Side-chain replacements in a minibinder against coiled-coil-helix-coiled-coil-helix domain-containing protein 7

The target is coiled-coil-helix-coiled-coil-helix domain-containing protein 7 from Rhipicephalinae.

Target sequence: MMTGTSMKTQSLEHAAEQRNNNPCFKEQKLSMKCLEDNGYDYDRCQVYFENFKACKGFWLAIVKDRRKKGIHPALPPLEERDSIKQEYLKQEAQRRRSSGQPGS

Starting minibinder sequence: SKKAVDELLGLAKKIDSANIKEQIEITDSAVHIAEKYDSDTAKEIAKELEKALDDLAEAYQFGGKEEQEKVLKSAKKTVKKLILKLLLYLLV

Modelled complex:
Amino acid sequence: MMTGTSMKTQSLEHAAEQRNNNPCFKEQKLSMKCLEDNGYDYDRCQVYFENFKACKGFWLAIVKDRRKKGIHPALPPLEERDSIKQEYLKQEAQRRRSSGQPGS
Amino acid sequence: SKKAVDELLGLAKKIDSANIKEQIEITDSAVHIAEKYDSDTAKEIAKELEKALDDLAEAYQFGGKEEQEKVLKSAKKTVKKLILKLLLYLLV
Repeated sequence: MMTGTSMKTQSLEHAAEQRNNNPCFKEQKLSMKCLEDNGYDYDRCQVYFENFKACKGFWLAIVKDRRKKGIHPALPPLEERDSIKQEYLKQEAQRRRSSGQPGS
Repeated sequence: SKKAVDELLGLAKKIDSANIKEQIEITDSAVHIAEKYDSDTAKEIAKELEKALDDLAEAYQFGGKEEQEKVLKSAKKTVKKLILKLLLYLLV
């Protein structure tokens, strides 16, 4: 019977769909893991929360810009996301060198 | 709010040792907290929590011991994840 293998494949496909729809899935999972590992003392997890917040802010800005430009889909497909992040990081590094701002 | 964050933290800490009756109470409390917020994120969390609550209540009322333990184990995993998502929604 072939259905047993199909059910396991469906479970993996649902996990991939969740990551595809949430560009900050990894950052969210790390924040939740920090809470579990530290007895829900969220003061110890602030670096993870800040990283998750930064991730959400970045992708929200990308989505808003694409909506203004009429680009579909507004959330970039999974295969475009690394390229978009690397271009942002490159531009941010150039701005820090040009402005002389203290980096973090 | 800070009160909601504190309540969710208290609920999360109780899950690991909860029996089925206690897990019903934890889950019901989490539903009521999520329902206070008018956002798509909170509404979806409340809906998923209600599904878990329904499963627990059915097993408690009509299930045998083995069914209750199976549903309890599954609900602990699901409800903990949902409480943490709600907590992050409030904190971040």

All structures and binding effects described here are predicted by computation, and none has been measured in the laboratory.

If the binder takes on p.Leu88Ile, its engagement with the target will likely be impaired. Leu88, in helix 4, rests against target Ser31, Met32, Phe49 and Phe52, whereas the mutant cannot be placed on the target with confidence. The two side chains are isomers, which suggests that shape matters here. The starting design remains the incumbent, the best design so far.

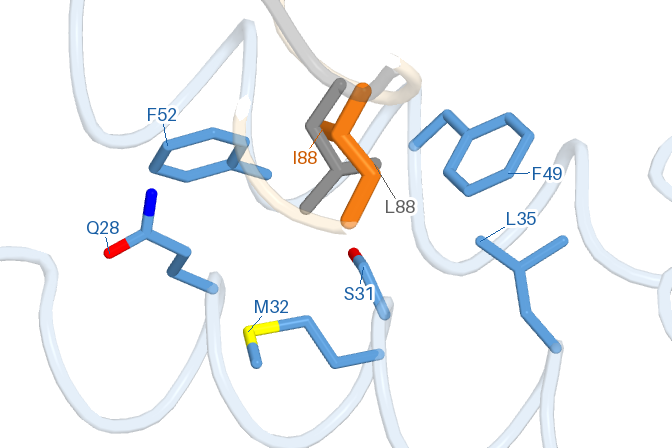
Binder p.Leu88Ile beside target Ser31, Met32, Phe49 and Phe52, with the old side chain gray, the new one orange and target residues blue. Only one of the repeated predictions is pictured each time, with dashes for its possible hydrogen bonds; the text follows the consensus of the predictions, so the two can differ.

In silico, p.Ile24Ala should raise affinity for the target. Neither residue at this helix 2 position makes lasting contact with the target, so the contacts do not explain the gain. This mutant becomes the incumbent.

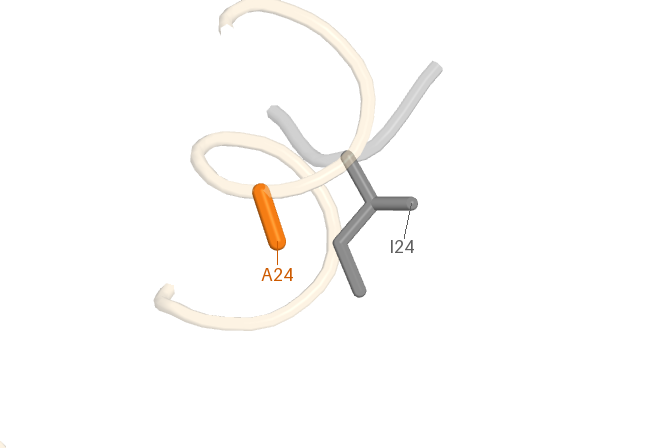
Binder p.Ile24Ala, with no target residue near enough to draw.

The replacement p.Leu87Tyr is predicted to be strongly unfavorable for binding. Leu87, in helix 4, only grazes target Leu35, yet with tyrosine no reliable complex emerges. The bulkier ring may be hard to accommodate at the edge of the interface, and leucine is kept.

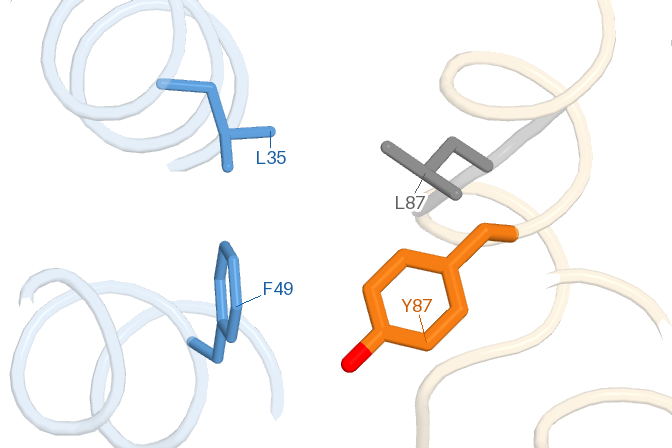
Binder p.Leu87Tyr beside target Leu35 and Phe49.

With p.Leu84Val, engagement with the target will likely be weakened. Leu84, in helix 4, nestles among target Met32, Leu35, Glu36 and Tyr40, while the mutant's placement is uncertain. Valine is also hydrophobic but may be too short to span these residues. The incumbent stands.

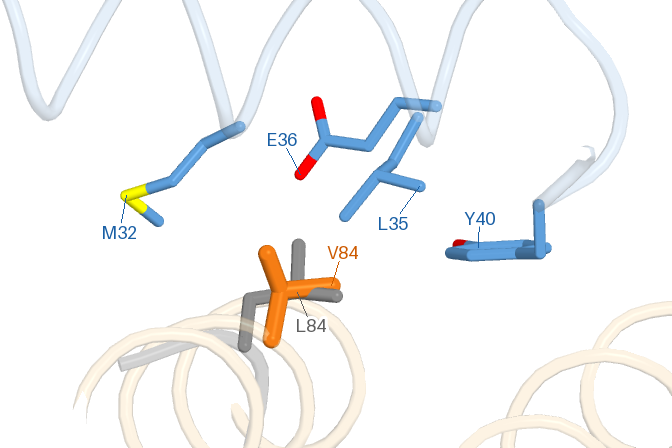
Binder p.Leu84Val among target Met32, Leu35, Glu36 and Tyr40.

By computation, p.Leu84Lys should lower affinity sharply. The same leucine contacts again give way to an ill-defined complex. Although lysine could in principle pair with target Glu36, the cost of placing a charge among mostly nonpolar neighbors probably dominates, and Leu84 stays.

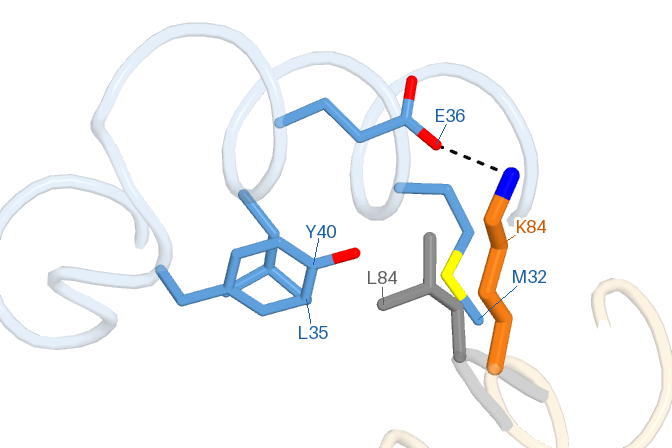
Binder p.Leu84Lys among target Met32, Leu35, Glu36 and Tyr40.

The replacement p.Leu9Ile is modelled as strongly favorable for binding. Both residues lie against target Tyr40 and Tyr42 from helix 1, but in the mutant binder Val5 also meets Tyr42, and binder Leu88 reaches target Gln28. The altered branching may let both helices seat more closely. This mutant, which retains Ala24, becomes the incumbent.

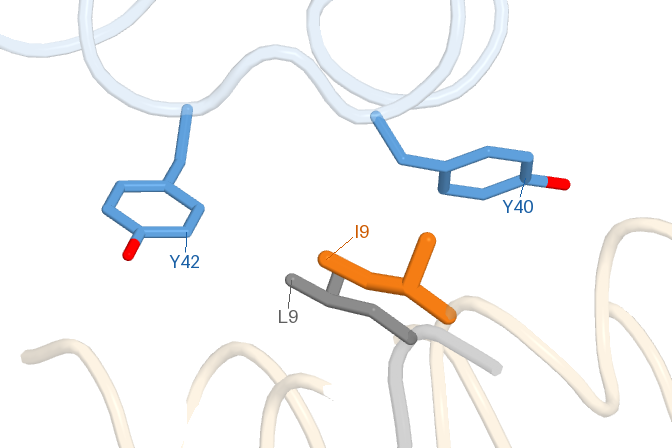
Binder p.Leu9Ile beside target Tyr40 and Tyr42.

If the binder acquires p.Lys2Met, its engagement will likely be preserved. Lys2, early in helix 1, merely brushes target Tyr42, whereas methionine settles against it. The fuller contact brings no clear advantage, and the incumbent keeps lysine.

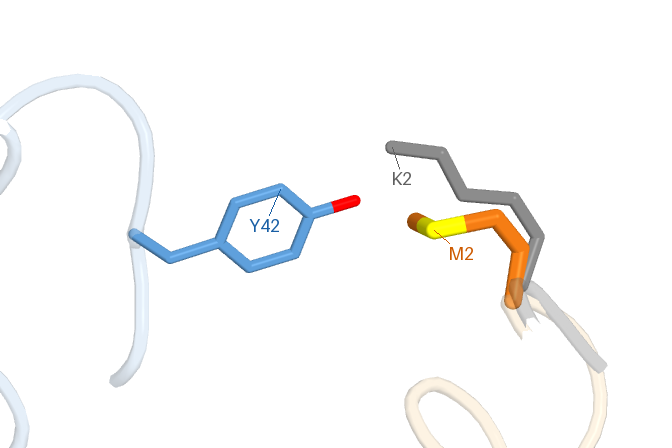
Binder p.Lys2Met beside target Tyr42.

In silico, p.Lys13Arg, p.Leu87Tyr and p.Leu88Tyr together should greatly lower affinity. In the incumbent, Lys13 of helix 1 lies against target Tyr40, Leu87 skims target Leu35 and Tyr40, and Leu88 occupies the patch around target Met32 and Phe52. The mutant has no dependable binding geometry and is discarded. Crowding by two new rings is plausible, and p.Leu87Tyr has already fared badly alone, but the three effects cannot be separated.

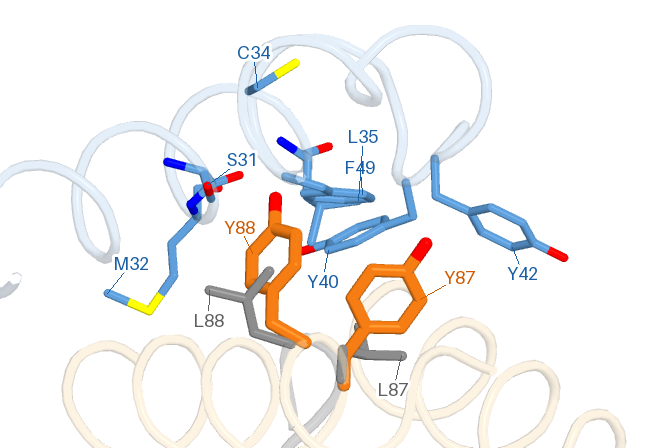
Binder p.Leu87Tyr and p.Leu88Tyr, with the mutant laid onto the incumbent's pose, near target Ser31, Met32, Leu35, Tyr40 and Phe49.

The replacement p.Val92Tyr is expected to be highly unfavorable for binding. Val92, in the binder's terminal loop, contacts target Phe49, Phe52 and Lys53. Tyrosine forms hydrogen bonds to the backbone of Phe52 and Lys53 and lies against both, as well as target Lys56. However, it leaves Phe49, and binder Lys80 loses its salt bridge to target Glu36. The new bonds apparently do not repay these losses, so valine is retained.

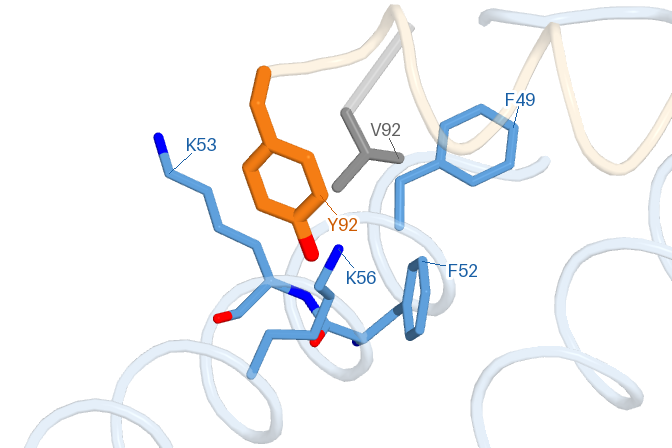
Binder p.Val92Tyr beside target Phe49, Phe52, Lys53 and Lys56.

If the binder takes on p.Asn19Ser, p.Gln23Leu and p.Lys51Glu, its engagement will likely be much the same. These positions lie in a loop, helix 2 and helix 3, respectively, and none touches the target consistently before or after. The incumbent is unchanged.

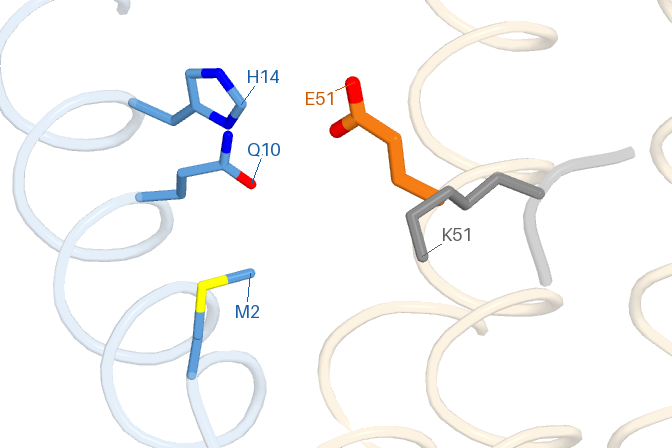
Binder p.Lys51Glu, drawn with target Met2, Gln10 and His14.

According to the models, p.Val5Met, p.Ala12Phe and p.Lys51Val together should reduce affinity severely. In helix 1, Val5 contacts target Tyr42 and Ala12 contacts target Tyr40, while binder Lys51 has no stable target partner. The mutant yields no trustworthy complex and is dropped. Larger side chains may crowd the two tyrosines, although no single replacement can be blamed.

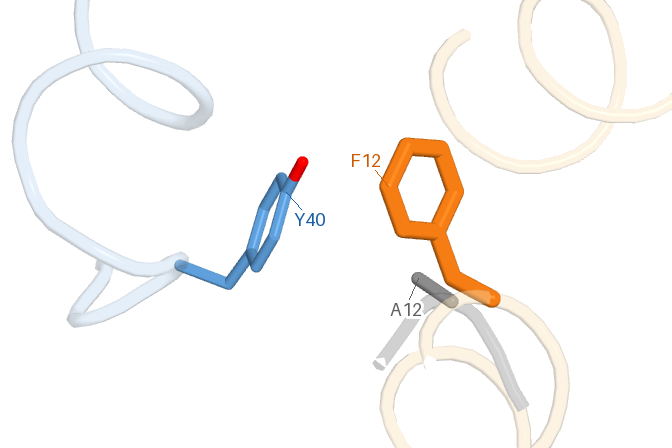
Binder p.Ala12Phe beside target Tyr40.

The combination of p.Ala12Arg, p.Leu87Glu and p.Leu88Glu is predicted to be very unfavorable for binding. The binder adopts a different orientation, in which all three positions lose their hold, including that of Ala12 on target Tyr40 and that of Leu88 on target Met32, Phe49 and Phe52. Three new charges probably suit this largely nonpolar surface poorly, and the incumbent stands.

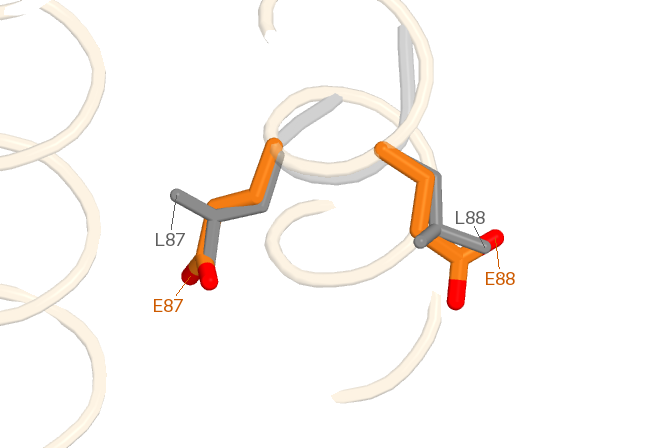
Binder p.Leu87Glu and p.Leu88Glu, with the incumbent laid onto the mutant's pose and no target residue near enough to draw.

With p.Lys2Met, p.Asn19Thr and p.Leu88Val, engagement will likely be enhanced. Met2 rests on target Tyr42, which lysine only brushed, and loop position 19 still makes no steady contact. Val88 keeps target Ser31, Met32 and Phe52 but gives up Gln28 and Phe49, while binder Leu91 gains target Leu35. The smaller valine may let helix 4 settle differently, in a way isoleucine did not in the starting design. Still, although p.Lys2Met was neutral alone, the gain can be assigned only to the group. All three replacements enter the new incumbent.

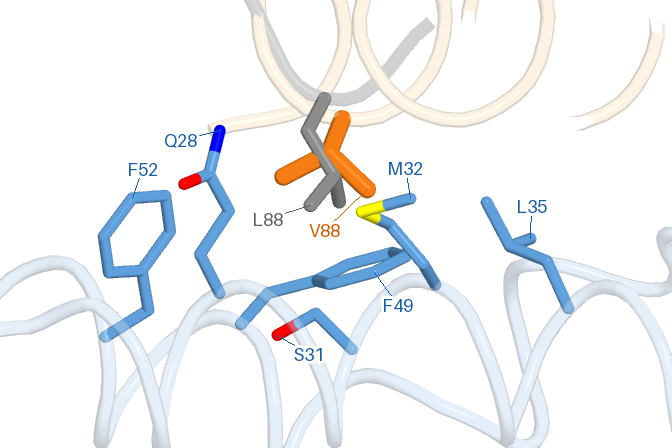
Binder p.Leu88Val beside target Gln28, Ser31, Met32, Leu35, Phe49 and Phe52.

In silico, p.Leu84Phe should lower affinity substantially. Phenylalanine meets the same target residues as leucine, namely Met32, Leu35, Glu36 and Tyr40, so the contacts alone do not account for the loss. A large, rigid ring may fit this site poorly. Leucine is kept.

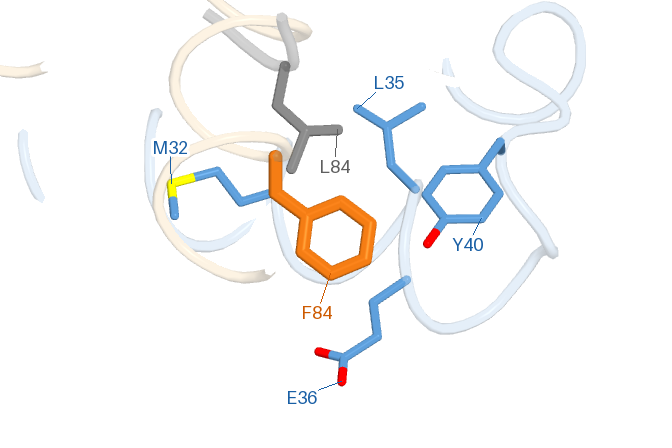
Binder p.Leu84Phe among target Met32, Leu35, Glu36 and Tyr40.

The replacement p.Lys85Gln is computed to be neutral for binding. Either side chain leans from helix 4 onto target Met32, suggesting that this contact does not need a positive charge. The incumbent retains Lys85.

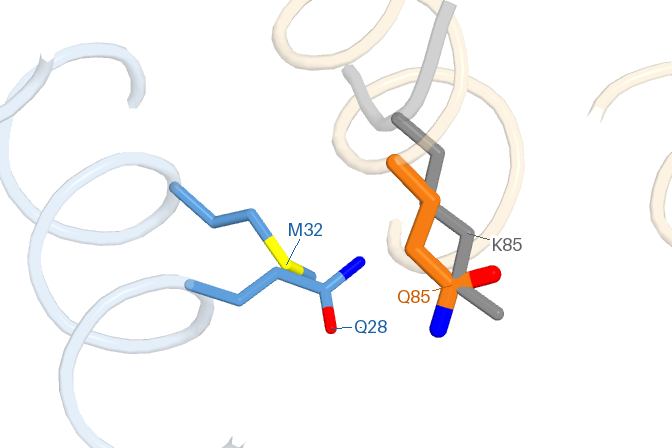
Binder p.Lys85Gln beside target Gln28 and Met32.

If the binder acquires p.Glu66Ser, its engagement will likely be maintained. This helix 4 position has no persistent target contact with either side chain, and the replacement is not carried forward.

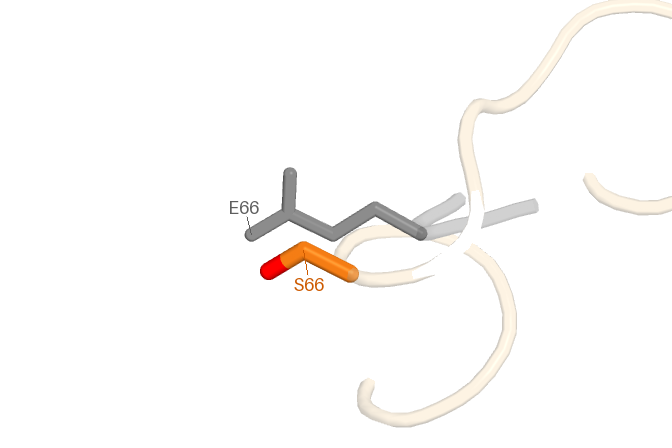
Binder p.Glu66Ser, with no target residue near enough to draw.

By computation, p.Lys81Leu should not appreciably alter affinity. From this helix 4 position, lysine and leucine alike make only glancing contact with target Met32, probably too little for added hydrophobicity to help. The incumbent stands.

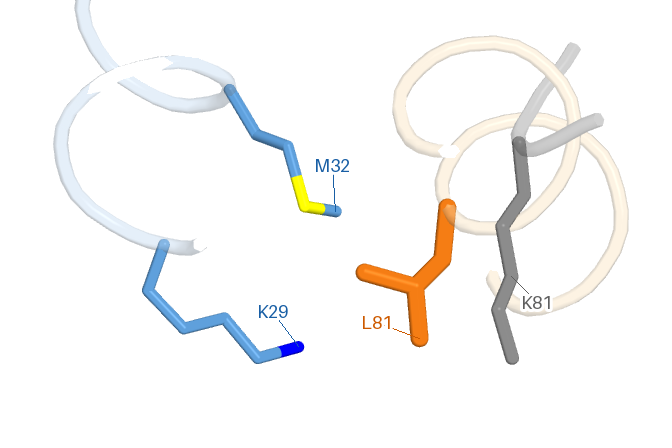
Binder p.Lys81Leu beside target Lys29 and Met32.

The best design overall carries p.Lys2Met, p.Leu9Ile, p.Asn19Thr, p.Ile24Ala and p.Leu88Val. Its interface is modelled with confidence, and it is predicted to bind far better than the starting design.

Final sequence: SMKAVDELIGLAKKIDSATIKEQAEITDSAVHIAEKYDSDTAKEIAKELEKALDDLAEAYQFGGKEEQEKVLKSAKKTVKKLILKLLVYLLV

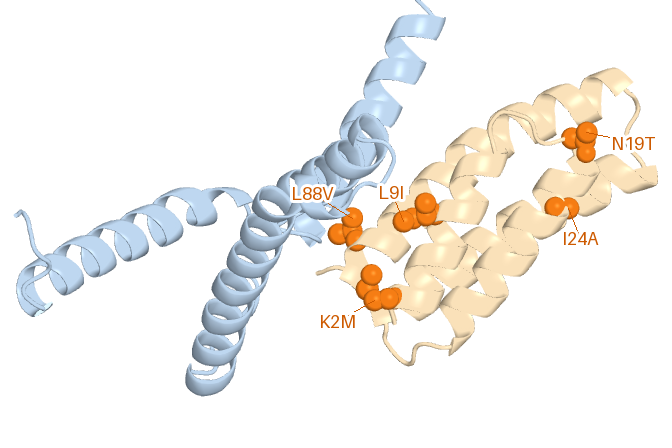
The final complex, with the target pale blue, the binder pale orange and the side chains that differ from the start as orange spheres.

The predictions favor a closely fitted, mostly aliphatic face built from binder helices 1 and 4. In helix 1, Met2, Val5, Ile9, Ala12 and Lys13 cover target Tyr40 and Tyr42, with isoleucine much preferred to leucine at position 9. Binder Leu84, Leu87, Val88, Leu91 and the terminal Val92 cover the surface around target Met32, Leu35, Tyr40, Phe49 and Phe52, while binder Lys80 adds a salt bridge to target Glu36. Position 84 favors leucine over the shorter, charged and aromatic alternatives tried. Position 88 accepts leucine, or valine in the company of Met2 and Thr19. Away from the interface, alanine is favored over isoleucine at position 24, for reasons that remain unclear.

The predictions argue against aromatic rings at binder positions 84, 87 and 92. They also disfavor rings or charges at positions 12 and 88 and a charge at 87, although that evidence comes only from combined replacements. The changes tried at positions 66, 81 and 85 make little difference. In these models, the fit of moderately sized nonpolar side chains appears to matter more than added bulk or extra hydrogen bonds.